Designing a minibinder against a DUF402 protein

A tyrosine on a short helix, side by side with a phenylalanine, marks the binding site on our target, a DUF402 domain-containing protein from Actinomycetes.

Target sequence: MRTDRRVRRLVTADATWYWSVRQRVEPDYADCRVTLSLFTDAPTKGTGRRVSFVFAPTPTGVISNCYFESGTVIRLPDRHWLNLYEPGTVRRLLDAAAPALERQPAEKALELDGWRYFEDASLRQ

Starting minibinder, 93 residues: DEDEEVYLIVEYVDKDGRSRILEIQEVKKSEFKKKVKEAAKKAKKLIGDDDELEALVGEFKNGNYVVKIFSKKDKGYYTARMKDAKIFRISVN

This is the structural model for those sequences.
Amino acid sequence: MRTDRRVRRLVTADATWYWSVRQRVEPDYADCRVTLSLFTDAPTKGTGRRVSFVFAPTPTGVISNCYFESGTVIRLPDRHWLNLYEPGTVRRLLDAAAPALERQPAEKALELDGWRYFEDASLRQ
Amino acid sequence: DEDEEVYLIVEYVDKDGRSRILEIQEVKKSEFKKKVKEAAKKAKKLIGDDDELEALVGEFKNGNYVVKIFSKKDKGYYTARMKDAKIFRISVN
Repeated sequence: MRTDRRVRRLVTADATWYWSVRQRVEPDYADCRVTLSLFTDAPTKGTGRRVSFVFAPTPTGVISNCYFESGTVIRLPDRHWLNLYEPGTVRRLLDAAAPALERQPAEKALELDGWRYFEDASLRQ
Repeated sequence: DEDEEVYLIVEYVDKDGRSRILEIQEVKKSEFKKKVKEAAKKAKKLIGDDDELEALVGEFKNGNYVVKIFSKKDKGYYTARMKDAKIFRISVN
């Protein structure tokens, strides 16, 4: 099984985003997080931006990636999940965060609680 | 308390080596072996019809459980990943 740490590309109407998924794992797998990071290299506009969606464990949010690097975050009790290695999920998360990005246009790095955007990114499976 | 129902997140590793969710169930801990064996039968074609399967069950701190069902030929990789959790090996097939 291969860890998918490659930087991938996502083209939107306004920019090209590069994105990757990283897992931080504590030694006993008791605490971990998974972070989806996106950044743009649109230098003709004079700014590069970085957006991070951080998924940390909560009483209702389970991080499957802790054990298997699957990229899966799960919300209970409704049993919905996101696979952060799927480009469609990444696109929906970025779209859901657009208002927050527009409110802070000068901020070059924005770190977001990924669970706040979970519903909008879900396909309701 | 083994009669308490908890969430069991059932994952499998498909033919391309990708982890996928098969199902998420509310189950009693006393029923884990039965439920995992049933899930393995469902996952057999998704993993490999001719493969022997293994299952590892890990406990999260919040009291929920994950099970990973995979081909036995990949056992060393997944066993190493779960060795530090509370792990229950369940023989399937």

No experiment stands behind these structures or binding outcomes; all are predictions.

The target's aromatic pair, Tyr67 and Phe68, meets the binder's third and fourth strands and a long loop. The binder's first two strands lie against the target's Val62 and its stretch from Ser70 to Trp81. Each trial alters the best design so far and is compared with it.

1. With serine in place of Ile21, on the binder's second strand, predicted binding is far worse than for the starting design. Isoleucine rests against the target's Thr72, Ile74 and Trp81. The variant has no reliable bound model, but a small polar side chain probably cannot cover this largely hydrophobic patch.

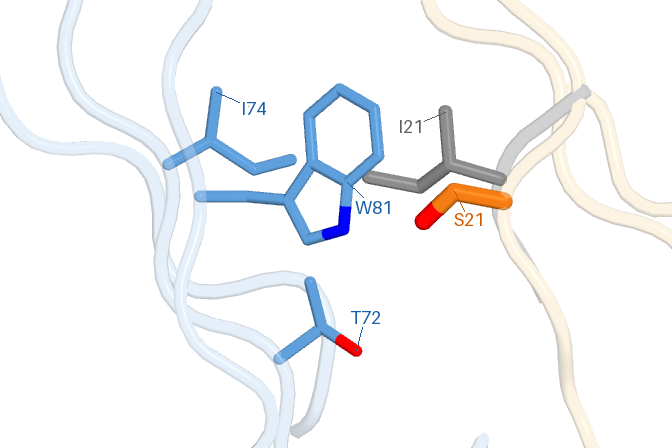
Serine (orange) in place of Ile21 (gray), laid onto the earlier pose, with the target's Thr72, Ile74 and Trp81 in blue. Throughout, dashed lines are the polar contacts of just the one model drawn; the discussion ignores those that don't recur across predictions.

2. When you put tyrosine in place of Lys68 and phenylalanine in place of Arg81, predicted affinity falls. The fourth-strand lysine lies against the target's Phe68, while the loop arginine forms a salt bridge with target Glu69 and a backbone hydrogen bond with target Tyr29. Two positive charges disappear, but the new pose is uncertain and neither swap can be blamed alone.

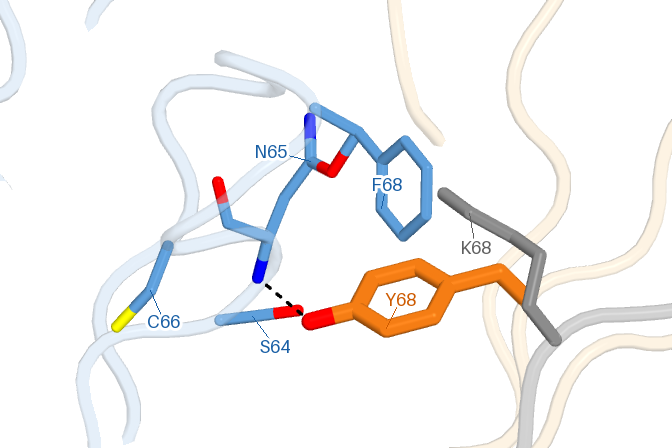
Tyrosine in place of Lys68, with the target's Ser64, Asn65, Cys66 and Phe68.

3. For leucine in place of Ile21, the affinity prediction is a decline, milder than with serine. The variant cannot be placed with confidence. Since leucine is also hydrophobic, the target's patch around Trp81 may prefer isoleucine's shape.

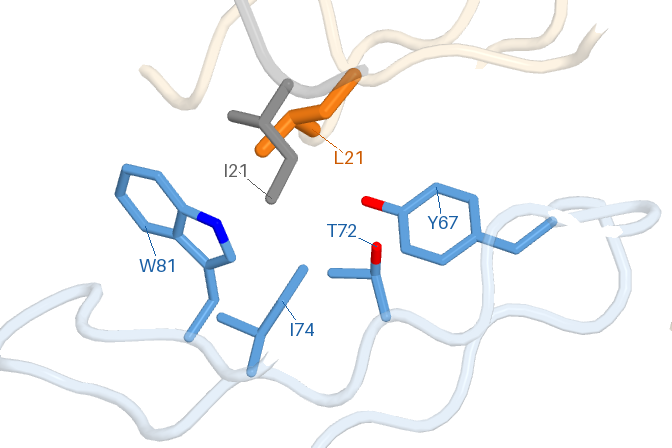
Leucine in place of Ile21, with the target's Thr72, Ile74 and Trp81.

4. With methionine in place of Lys68, the binder is predicted to engage the target less well. Methionine offers a similarly long chain to the target's Phe68, so the missing charged tip may matter, though no dependable pose confirms this.

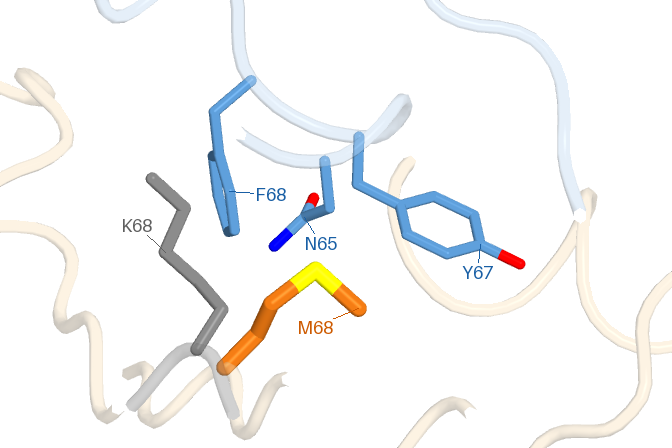
Methionine in place of Lys68, with the target's Asn65, Tyr67 and Phe68.

5. When you put isoleucine in place of Tyr7, on the first strand, predicted affinity falls steeply. Tyrosine covers the target's Leu76 and Pro77. The new contacts are unresolved, but aromatic rings stack well on proline, and isoleucine probably cannot replace that flat face.

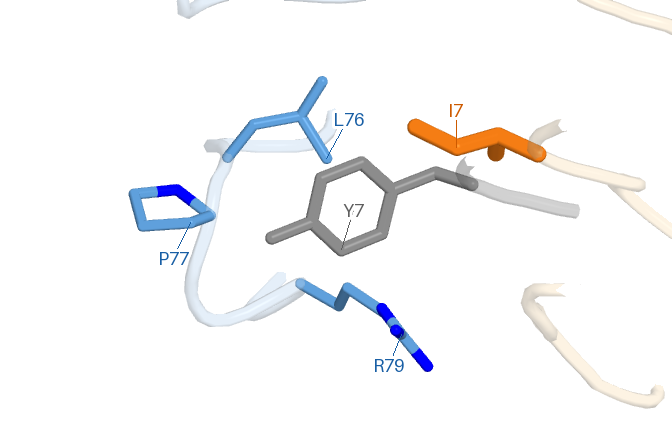
Isoleucine in place of Tyr7, with the target's Leu76, Pro77 and Arg79.

6. For alanine in place of Ile69, computed affinity declines. This fourth-strand isoleucine has no lasting contact with the target, and the variant's pose is unclear, so contacts give no explanation. The larger side chain may support the binder's own fold.

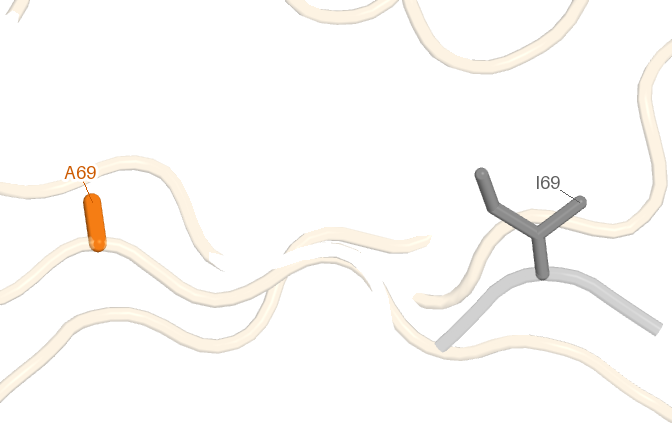
Alanine in place of Ile69, laid onto the earlier pose.

7. With leucine in place of Ile9, modelled binding is far worse. This first-strand isoleucine fits against the target's Val62 and Ile74. Leucine has the same size but branches farther from the backbone, which suggests a shape-sensitive fit, although no clear bound arrangement emerges.

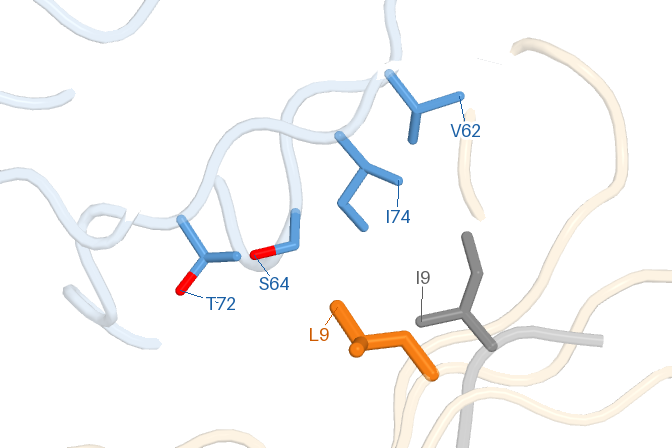
Leucine in place of Ile9, with the target's Val62 and Ile74.

8. When you put phenylalanine in place of Tyr12, predicted affinity roughly holds. Neither ring at this first-strand position steadily touches the target, and the binder's Ser19 leaves target Ser70 without evident cost. The starting design remains the best design so far.

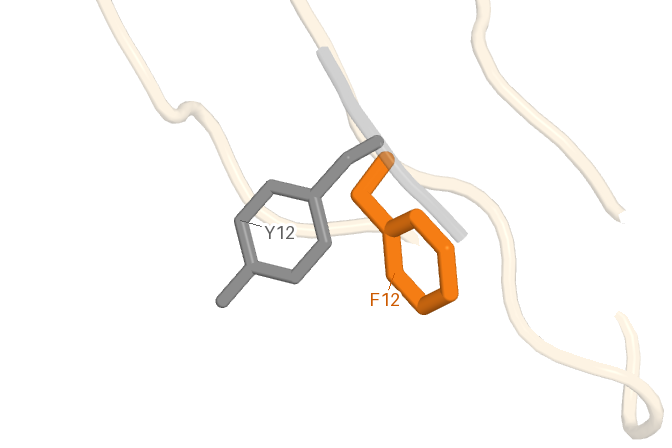
Phenylalanine in place of Tyr12.

9. For leucine in place of Val66 together with glutamate in place of Asp84, the affinity prediction improves. On the fourth strand, valine touches the target's Phe68, whereas leucine reaches its Val62, Ser64 and Tyr67. In the loop, aspartate grazes target Pro27, Asp28 and Tyr29, and glutamate only Pro27. The binder's Ile87 also gains target Tyr67, while its Ile21 loses target Ile74. Broader hydrophobic packing may help, but this trial cannot separate the swaps. Both are carried forward.

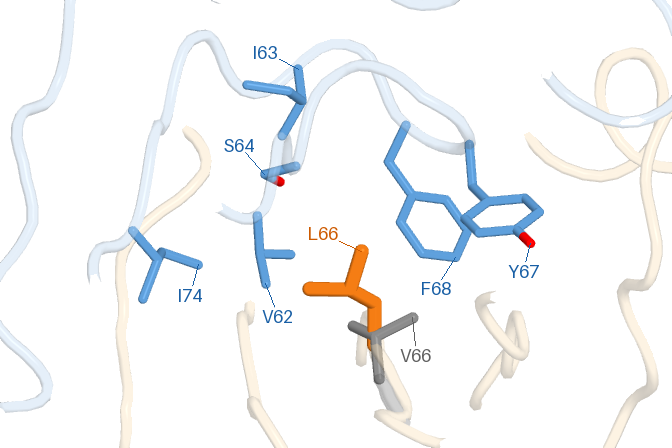
Leucine in place of Val66, with the target's Val62, Ser64, Tyr67 and Phe68.

10. With threonine in place of Lys61, predicted binding about matches the best design so far. The loop lysine touches the target's Asp28 and hydrogen-bonds to its backbone; threonine makes no stable contact. A like-charge approach between binder Arg18 and target Arg8 also disappears, perhaps offsetting the loss. Lysine stays.

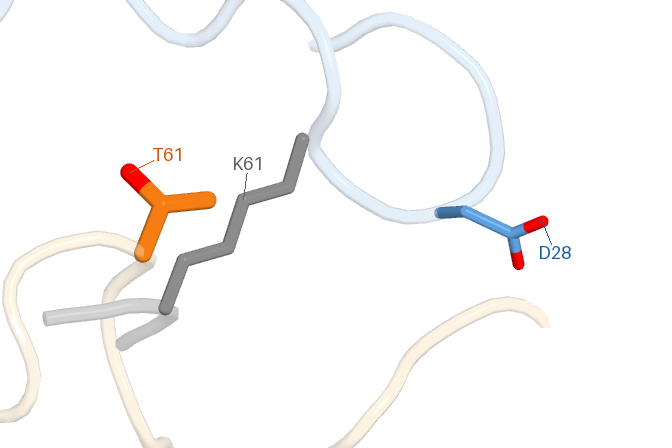
Threonine in place of Lys61, with the target's Asp28.

11. When you put valine in place of Lys68, expected affinity drops sharply. No trustworthy pose results, but valine lacks both the charge and the length that lysine brings to the target's Phe68, which may be why it costs more than methionine.

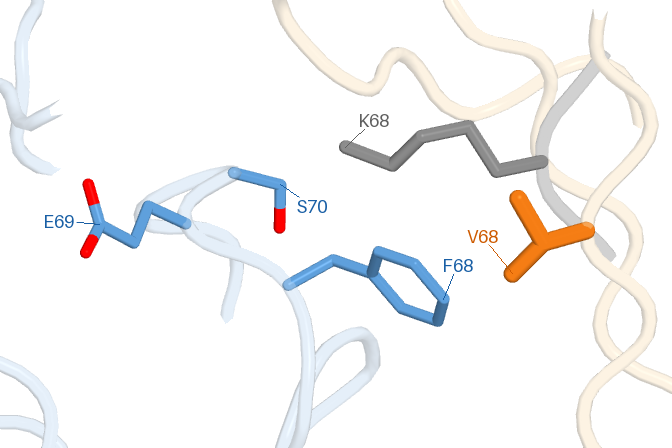
Valine in place of Lys68, with the target's Phe68, Glu69 and Ser70.

12. For aspartate in place of Phe60, on the third strand, computed affinity improves. Phenylalanine presses against the target's Val62, Cys66 and Tyr67, while aspartate only brushes Val62, and the binder shifts. Its Ile21 regains target Ile74, its Asn62 hydrogen-bonds to the backbone of target Thr58, and its Lys68 bonds to target Ser64. In exchange, binder Glu11 and Ser19 lose target Ser70, and binder Glu59 loses its backbone hydrogen bond to target Tyr67. The new seating apparently outweighs the lost packing, and the swap is kept.

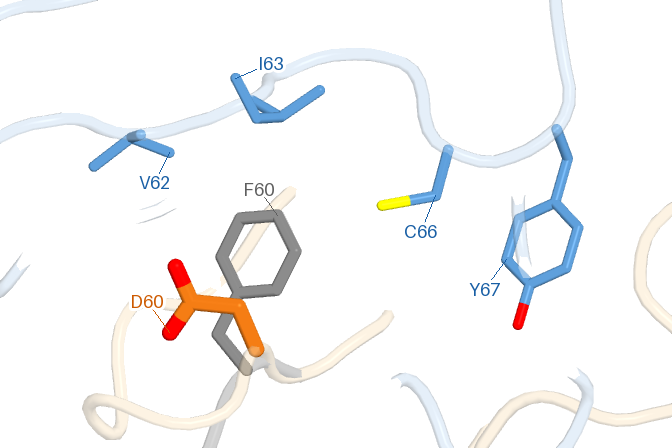
Aspartate in place of Phe60, with the target's Val62, Cys66 and Tyr67.

13. With glutamine in place of Glu11, the binder is expected to engage the target less well. The first-strand glutamate hydrogen-bonds to the target's Ser64, whereas glutamine bonds to its Thr72. The side chains are similar in size, so the charge or the particular partner probably matters.

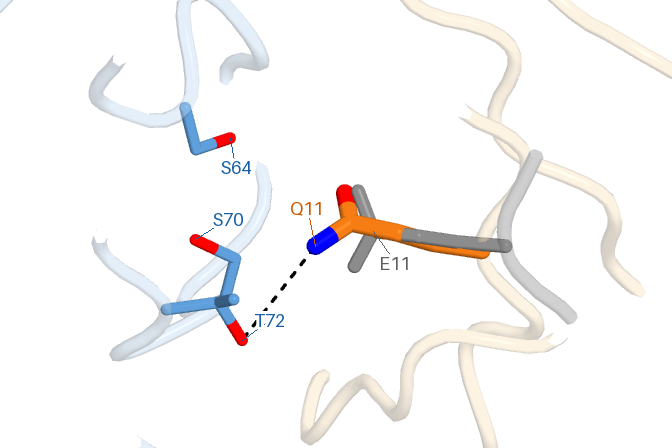
Glutamine in place of Glu11, with the target's Ser64, Ser70 and Thr72.

14. When you put glycine in place of Ala85, predicted affinity rises. The loop alanine touches the target's Tyr67, while glycine has no steady partner. Binder Glu59 recovers its backbone bond to that tyrosine, binder Leu56 takes over from binder Tyr78 against target Phe68, and binder Lys68 moves its hydrogen bond from target Ser64 to the backbone of target Glu69. A more flexible loop may let these residues settle. Glycine is carried forward.

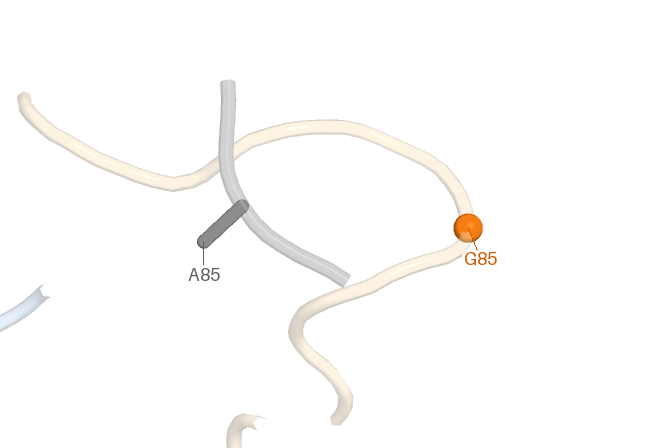
Glycine in place of Ala85, with the old binder laid onto the new pose.

15. For aspartate in place of Glu84, the affinity prediction is a decline. Glutamate has no persistent target contact, and aspartate merely skims the target's Asp28 and Tyr67. The hydrogen-bond changes of trial 14 reverse, while binder Tyr78 and Met82 pick up target Phe68 and Tyr67, respectively. This isolates one swap from trial 9: glutamate is preferred in this setting, probably through the loop's shape.

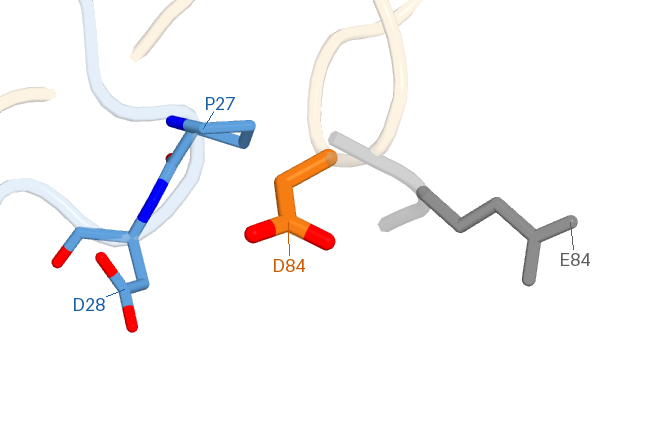
Aspartate in place of Glu84, with the target's Pro27 and Asp28.

16. With alanine in place of Gly58 and lysine in place of Tyr77, modelled binding surpasses the best design so far. On the third strand, glycine hardly reaches the target's Tyr67, but alanine sits against it. In the loop, lysine gives up tyrosine's contact with target Met1. The binder's Asp60 gains target Tyr67, its Leu66 gains target Val62, and its Ser19 forms a backbone hydrogen bond with target Asn83, while the bonds gained in trial 14 are lost. The added methyl may fill a gap, but neither swap is tested alone. Both are kept.

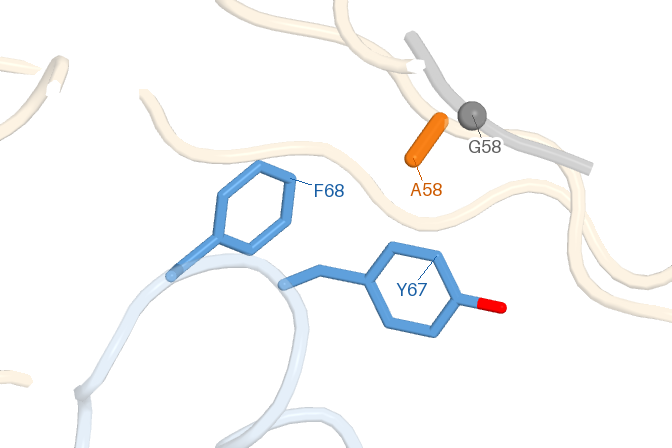
Alanine in place of Gly58, with the target's Tyr67 and Phe68.

17. When you put aspartate in place of Leu56, on the third strand, computed affinity falls. Leucine only grazes the target's Phe68, while aspartate lies against it, and a carboxylate is probably a poor neighbour for that nonpolar ring. Binder Leu66 loses its contact with Phe68, binder Lys68 its bond to that residue's backbone, and binder Ser19 its bond to target Asn83, although binder Ile21 regains target Ile74.

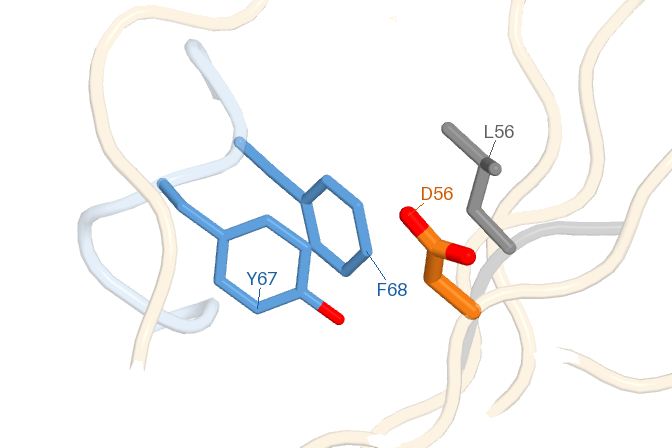
Aspartate in place of Leu56, with the target's Tyr67 and Phe68.

The best design overall comes from trial 16. It carries Ala58, Asp60, Leu66, Lys77, Glu84 and Gly85, and its predicted binding is far better than the start's, with a confidently modelled interface.

Final sequence: DEDEEVYLIVEYVDKDGRSRILEIQEVKKSEFKKKVKEAAKKAKKLIGDDDELEALVAEDKNGNYLVKIFSKKDKGKYTARMKEGKIFRISVN

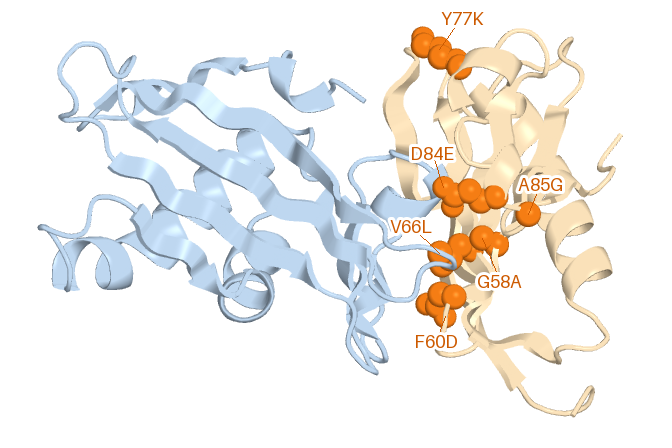
The final complex, target in pale blue and binder in pale orange, with side chains that differ from the start as orange spheres.

Along the target's strands, the predictions favor closely fitted hydrophobic shapes: binder Tyr7 on target Leu76 and Pro77, binder Ile9 on target Val62 and Ile74, and binder Ile21 on target Thr72 and Trp81. They favor charged side chains at binder Glu11, which bonds to target Ser64 and Ser70, and at binder Lys68, beside target Phe68. Salt bridges from binder Arg18 and Glu26 to target Glu86 and Arg79 also appear, though no trial tests them.

Around the target's Tyr67 and Phe68, the favored design offers the aliphatic Ala58, Leu66 and Ile87, with aspartate rather than phenylalanine at binder position 60, and Glu84 and Gly85 in its loop. The predictions argue against shrinking or rebranching the interface isoleucines, removing the ring of binder Tyr7, neutralizing binder Glu11 or Lys68, and placing a carboxylate against the target's Phe68.